Designing a minibinder against an IrrE N-terminal-like domain

This site poses a problem of mixed chemistry: exposed hydrophobic side chains lie among serines, asparagines, charged residues and bare backbone. A binder has to cover the greasy parts while compensating any polar groups it takes away from water. The target is an IrrE N-terminal-like domain-containing protein from unclassified Candidatus Gastranaerophilales, and the minibinder has 69 residues.

Target sequence: MTQNFAQVRDRYVHSIPVDVVSLANDLGIEVYEKEFENKSISGYISHDNNGYFICVNKKHPATRKQFTIAHEIGHFVRHRELLDNGSLLPTLYKIGDGINVCIPRADFMSPEYRRLESEANRFAADLLMPQAEFIQKANECEDLTELAKAFKVSVGAASIRANNLGIEIF

Starting binder: QSLREIFGLGGSNMPPETDREMEVRIRKFIPYLKRLLKKAIKSGDPADWEKFFKSLDVFIILITEYANN

Folding the sequences together gives this model.
Amino acid sequence: MTQNFAQVRDRYVHSIPVDVVSLANDLGIEVYEKEFENKSISGYISHDNNGYFICVNKKHPATRKQFTIAHEIGHFVRHRELLDNGSLLPTLYKIGDGINVCIPRADFMSPEYRRLESEANRFAADLLMPQAEFIQKANECEDLTELAKAFKVSVGAASIRANNLGIEIF
Amino acid sequence: QSLREIFGLGGSNMPPETDREMEVRIRKFIPYLKRLLKKAIKSGDPADWEKFFKSLDVFIILITEYANN
Repeated sequence: MTQNFAQVRDRYVHSIPVDVVSLANDLGIEVYEKEFENKSISGYISHDNNGYFICVNKKHPATRKQFTIAHEIGHFVRHRELLDNGSLLPTLYKIGDGINVCIPRADFMSPEYRRLESEANRFAADLLMPQAEFIQKANECEDLTELAKAFKVSVGAASIRANNLGIEIF
Repeated sequence: QSLREIFGLGGSNMPPETDREMEVRIRKFIPYLKRLLKKAIKSGDPADWEKFFKSLDVFIILITEYANN
């Protein structure tokens, strides 16, 4: 029997950057990297006879891979029924290969599914950038780049988190 | 008018709420950069210019991420 998420989370969130692969493993989720033919696919979570697993796009930057893993853990924790019945779509990140090509994720989603993706994004932000640790580190950093690097997240993710926590950092 | 329209960017691959949150941060950055620039011009101090250019580099990273979403 896997431990509940709160117990597992507490083992990891006080050591920054958060080791989401080990966290996933402690939840009973195997993590794999693979090459996707569609470069816009960041990853997915699924299951088979051997259990739950996350696949992430091996060609994506390390910060994007980390966020994708945390996002898929969010689906495991918050959206288990949809995961179990195969109703979750692969997570997309990438715009198209050129300036004029995009794969608009939101254009193909119901309002309900878009809410689920937003929940997984907020879950990932909370997991990777725990409030207390993020506030403390922000007081030690001169700019967003330094702060983002400390948590192994993109500048964009750190900027959104800072805004949502009321932290003024640039 | 969205920043994507202003910059001639294509549509986003992210949920609309994520795109809006990025836009909020980008829009907050603009007056901050203006203050740093004005200070550097007024003082002429190399340290103030360095702060401005470092902040501009962060802004470019942020807007590049926004454009690539």

Every structure here, and every gain, loss or lack of change, is a computational estimate rather than a measurement. Each mutant is built from and compared with the current lead, initially the starting binder. Target residues are labelled as such, and all others belong to the binder.

1. Asn13His/Glu21His/Phe29Arg/Leu62Phe ranks far lower than the start. Originally, loop residue Asn13 hydrogen-bonds to the backbone of target Ile103, and Glu21 touches target Ile160 and bonds to target Asn164. Phe29 and Leu62 cover target Phe170 and Val155, respectively. The mutant cannot be placed reliably, so the cost of putting a charge against an aromatic patch is only one candidate explanation.

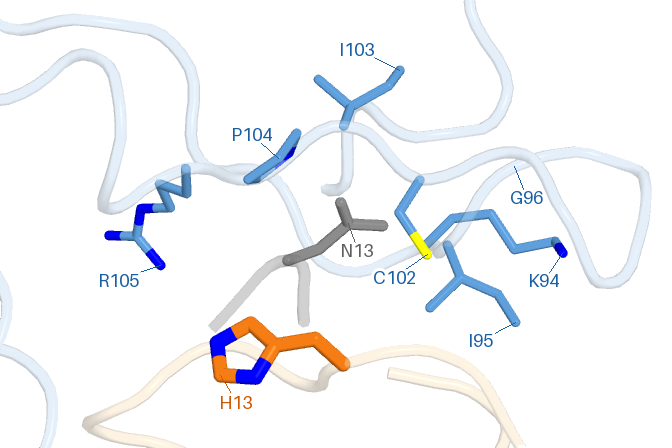
Asn13His, overlaid on the earlier pose near target Ile103, with the old side chain gray, the new one orange and target residues blue. Each close-up shows one of several predicted models, with close polar atoms joined by dashes; the text counts only contacts that most of the models share.

2. Asn13Thr/Phe29Tyr/Ile61Ala is predicted to impair binding and is dropped. Ile61, on helix 3, normally rests against target Val155, and alanine probably leaves that surface less covered. With no dependable model of the complex, the other two substitutions remain suspects as well.

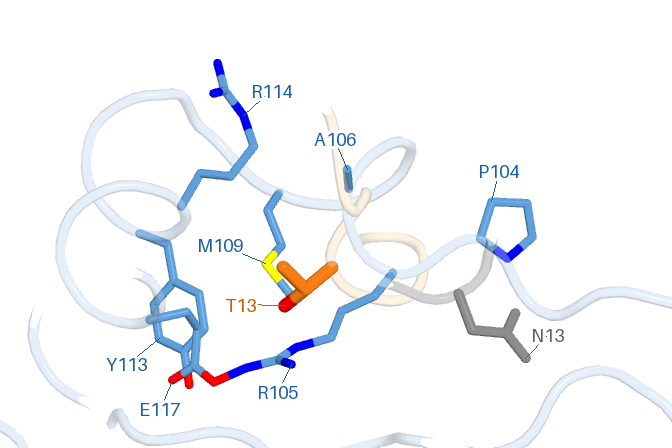
Asn13Thr, superimposed on the earlier pose beside target Pro104, Arg105 and Ala106.

3. Pro15Phe/Asn68Leu/Asn69Ala is predicted to be very damaging. Pro15 only grazes target Ala106, Ser118 and Asn121, and neither terminal asparagine has a persistent partner. These contacts do not explain the loss, and the mutant's placement is uncertain.

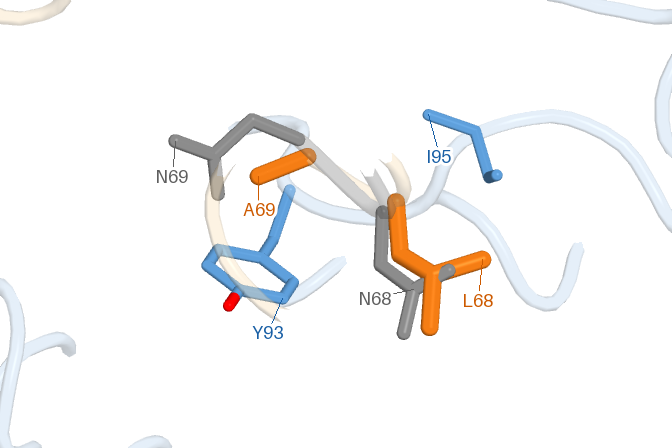
Asn68Leu/Asn69Ala, overlaid on the earlier pose near target Tyr93 and Ile95.

4. With Tyr32Phe/Glu65Leu, predicted affinity decreases sharply. In the current lead, Tyr32 lies against target Phe170, while Glu65 hydrogen-bonds to the backbone of target Val155 and Gly156. These begin a helix, where free backbone NH groups typically welcome a carboxylate. Leucine cannot accept such bonds, a plausible cause, although no reliable structure emerges.

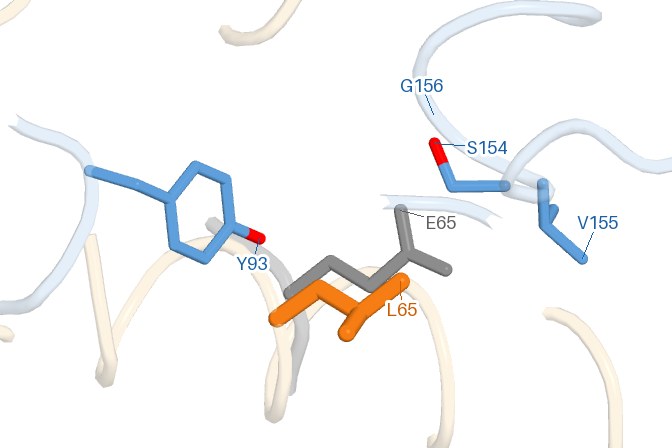
Glu65Leu, set on the earlier pose beside target Ser154, Val155 and Gly156.

5. Asp19Glu/Glu21Gln ranks higher and becomes the current lead. Both sit on helix 2. Position 19 has no lasting contact either way, and Gln21 keeps the glutamate's packing on target Ile160 and bond to target Asn164. The binder shifts, and Glu17 gains a salt bridge to target Arg122. That bridge may help, as may having a neutral amide beside the hydrophobic isoleucine.

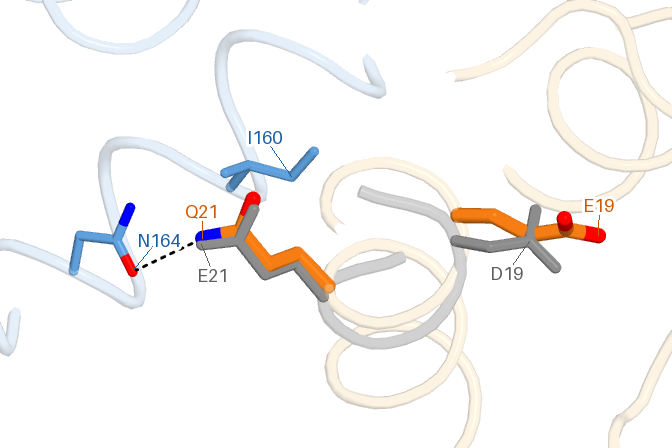
Asp19Glu/Glu21Gln with target Ile160 and Asn164.

6. Asn13Gly/Phe29Met/Val58Ile is predicted to be harmful. Asn13 has no stable partner by now, and glycine merely brushes target Lys94. Met29 still meets target Phe170, and Ile58 still meets target Asp143 and Leu144. The partners hardly change, so a poorer fit or a floppier loop is conjecture.

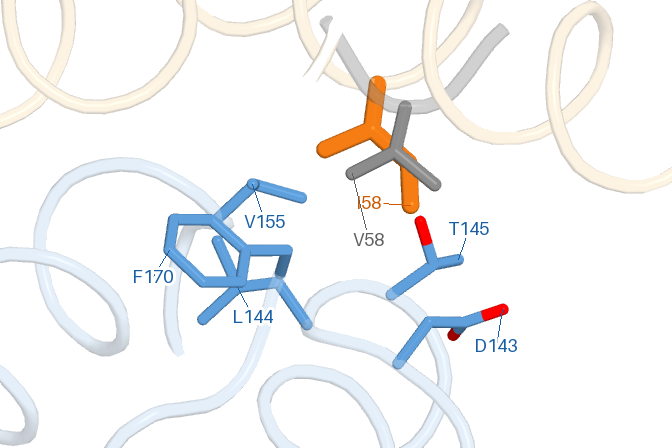
Val58Ile beside target Asp143, Leu144 and Thr145.

7. Pro15Asp/Arg25Gln/Lys38Thr/Glu50Ala is predicted to improve binding, and all four substitutions carry forward. Arg25, on helix 2, bonds to the backbone of target Ser159 and Ile169. The shorter glutamine bonds to target Ser159 and adds target Ile160 to its packing partners. Asp15 lightly touches target Ser118 and Asn121, while positions 38 and 50 make no regular contact. Elsewhere, Phe29 reaches target Leu144 and Lys54 gains a salt bridge to target Asp143, suggesting that the helices seat better.

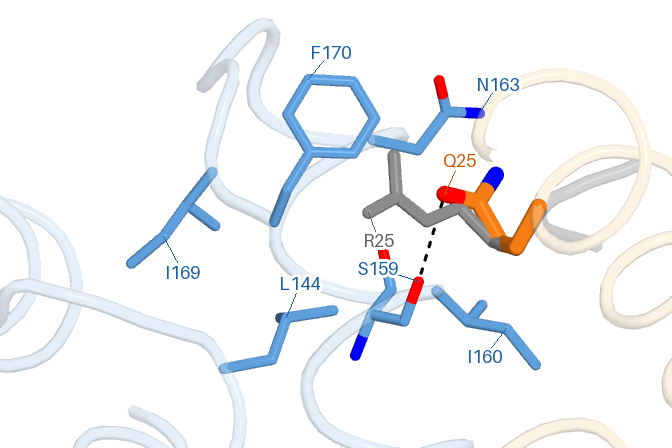
Arg25Gln among target Ser159, Ile160, Asn163 and Ile169.

8. Asn13Lys/Asp15Glu/Glu17Gln/Phe29Met ranks much lower. Lys13 finds no partner, while Glu15 packs against target Ser118 and Gln17 bonds to it, replacing glancing contacts. Met29 keeps target Phe170 but loses target Leu144. Perhaps the phenyl ring spans the two better, though removing the charge at 17 could also matter.

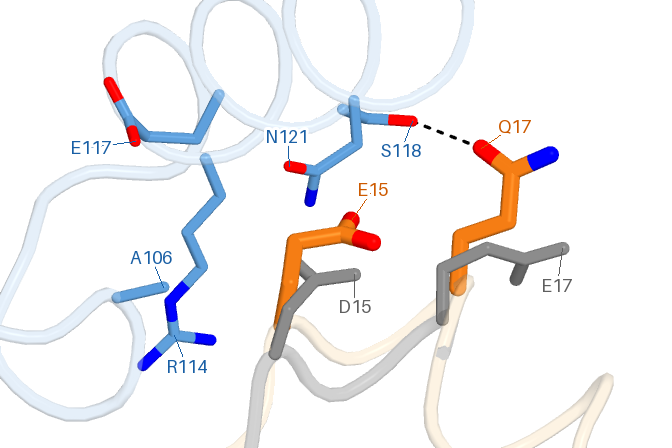
Asp15Glu/Glu17Gln near target Arg114, Ser118 and Asn121.

9. For Lys28Gln/Lys54Trp/Val58Tyr/Asn69Glu, predicted affinity decreases greatly. In the current lead, Lys28 bonds to target Asn163, Lys54 pairs with target Glu142 and Asp143, Val58 sits against target Asp143 and Leu144, and Asn69 skims target Arg64. No trustworthy arrangement is found for the mutant. Two large aromatics may crowd the acidic loop, which also loses its positive partner.

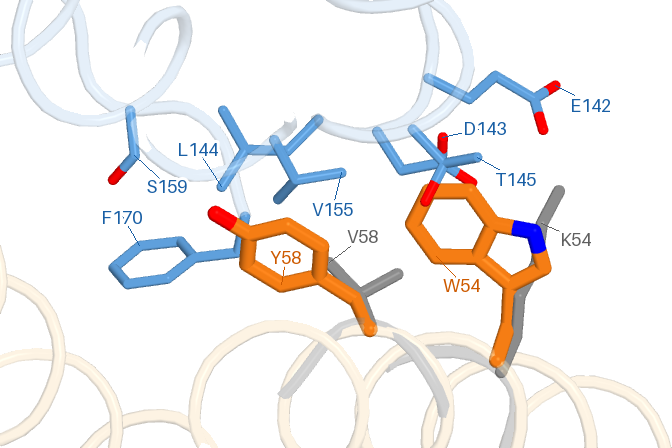
Lys54Trp/Val58Tyr, overlaid on the earlier pose at target Glu142, Asp143 and Leu144.

10. Glu17Lys/Gln21Met/Tyr32Asn/Asn69Leu is predicted to be strongly harmful. Lys17 brings a positive charge close to target Arg122, so repulsion is a likely contributor. Met21 still contacts target Ile160, and Asn32 still contacts target Phe170, though with less surface to offer than tyrosine. Leu69 gives up a faint contact with target Arg64.

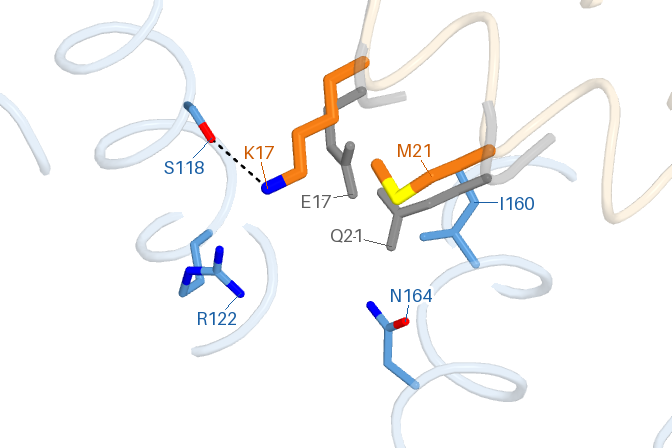
Glu17Lys/Gln21Met with target Ser118, Arg122, Ile160 and Asn164.

11. Gly11Glu/Gln25Ser/Pro31Ala is predicted to be advantageous and takes over as the current lead. Ser25 gives up the glutamine's packing but hydrogen-bonds to both target Ser159 and Asn163. Loop residue Glu11 just reaches target Arg105. Position 31 stays off the interface, where replacing proline may steady helix 2. Asp15 also gains a bond to target Asn121, while Val58 loses target Leu144. The credit cannot be assigned to any one substitution.

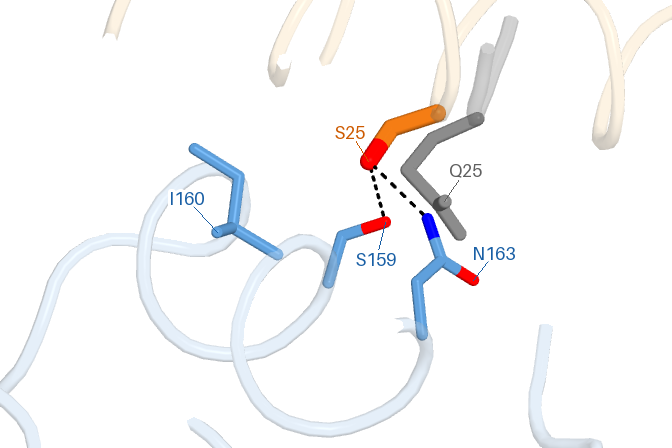
Gln25Ser beside target Ser159, Ile160 and Asn163.

12. Met14Ile/Tyr32Ser/Val58Thr/Glu65Tyr ranks far below the current lead. Tyr65 lies against target Gly156 without the glutamate's backbone bonds. Thr58 trades target Asp143 for packing on target Leu144 and a bond to target Thr145. Ser32 retains target Phe170, now also touched by Lys28, and position 14 remains unengaged. Ser25 loses its bond to target Asn163, and Phe29 loses target Leu144. The new contacts apparently fail to repay these losses.

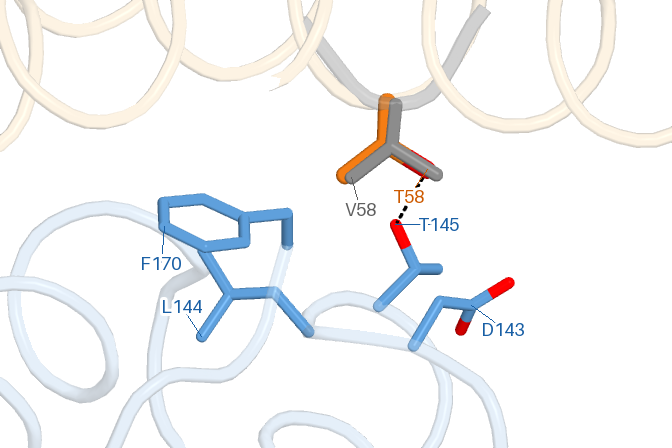
Val58Thr with target Asp143, Leu144 and Thr145.

13. Glu11Lys/Glu65Gln decreases predicted affinity. Lys11 loses the slight contact with target Arg105. Gln65 touches target Gly98 and keeps the backbone bond to target Gly156, but no longer engages target Val155. A neutral amide probably caps this helix end less well than a carboxylate, though the charge reversal at 11 may contribute.

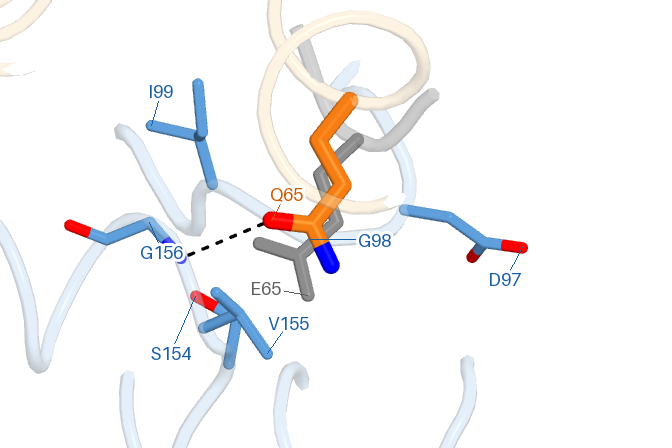
Glu65Gln near target Gly98, Val155 and Gly156.

14. Ser25His/Lys54Asn is predicted to impair binding severely. His25 bonds to target Ser159 and the backbone of target Ile169, and packs against target Ser159, Asn163 and Phe170. Asn54 loses the salt bridge to target Glu142. The binder moves, gaining contacts through Val24, Lys28 and Leu62, while Asp15, Pro16 and Met22 lose target Asn121, Arg114 and Gly156, respectively. Either the displacement or the missing charge pair could outweigh the added packing.

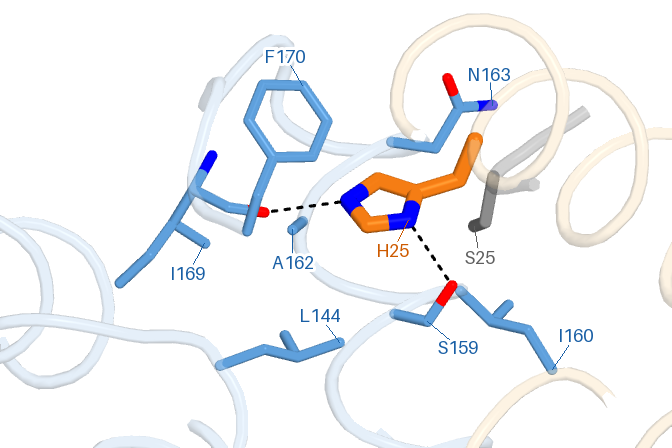
Ser25His among target Ser159, Asn163, Ile169 and Phe170.

15. Glu17Arg/Gln21Tyr/Phe29Leu is predicted to be highly damaging. Arg17 bonds to target Ser118 and Tyr21 stays on target Ile160, but Leu29 holds only target Phe170. Val58 switches from target Asp143 to target Leu144, and Asp15 loses its bond to target Asn121. As in mutant 8, a new bond from position 17 seems insufficient to offset the other changes.

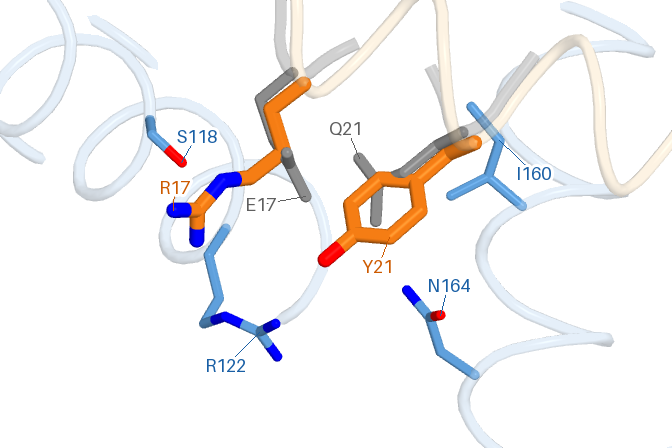
Glu17Arg/Gln21Tyr with target Ser118, Arg122, Ile160 and Asn164.

16. Thr18Phe/Tyr32Met/Glu65Lys ranks much lower. Thr18 sits at the fringe of target Asn121 and Ile160, where phenylalanine may not fit, and methionine removes the ring facing target Phe170. Lysine is poorly suited to the backbone NH groups that Glu65 presumably engages. These remain inferences, since the mutant has no well-defined bound position.

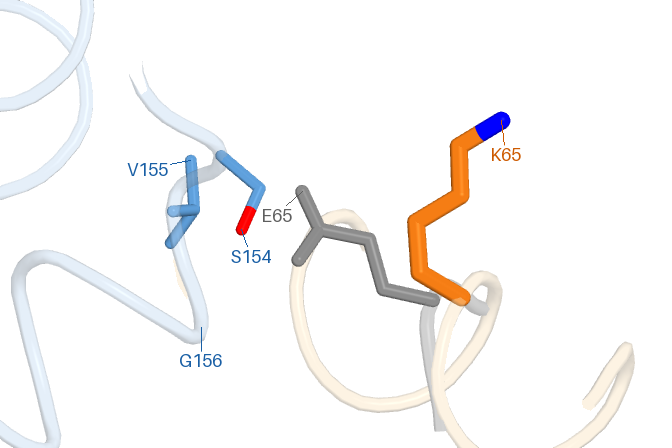
Glu65Lys, superimposed on the earlier pose at target Ser154, Val155 and Gly156.

The best design overall is mutant 11, which ranks far higher than the start and has a confidently predicted interface. It carries Gly11Glu/Pro15Asp/Asp19Glu/Glu21Gln/Arg25Ser/Pro31Ala/Lys38Thr/Glu50Ala.

Final binder: QSLREIFGLGESNMDPETERQMEVSIRKFIAYLKRLLTKAIKSGDPADWAKFFKSLDVFIILITEYANN

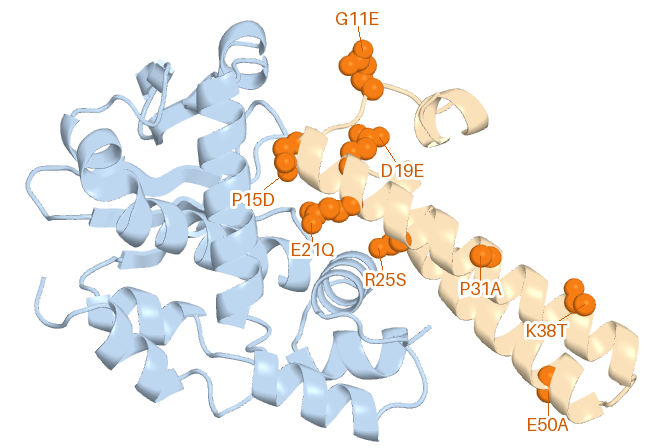
The whole final complex, with the target pale blue, the binder pale orange and side chains that differ from the start as orange spheres.

Because every mutant combines substitutions, preferences at single positions are inferred. The predictions favor hydrophobic coverage from two helices. On helix 2, Phe29 spans target Leu144 and Phe170, Tyr32 adds a second ring against target Phe170, Met22 covers target Gly156 and Ile160, and Pro16 rests on target Arg114. On helix 3, Ile61 and Leu62 cover target Val155, and the compact Val58 sits against target Asp143.

Around that core, they favor well-matched polar groups: a carboxylate at 65 for the backbone of target Val155 and Gly156, a positive Lys54 for the acidic loop at target Glu142, and a small hydroxyl at 25 for target Ser159 and Asn163. Neutral Gln21 on target Ile160, Lys28 on target Asn163 and Asp15 bonded to target Asn121 complete the interface.

The predictions disfavor designs that replace Glu65, Lys54, Phe29 or Tyr32, enlarge Val58, or put a positive charge at 17 near target Arg122, even when those designs pick up new contacts elsewhere.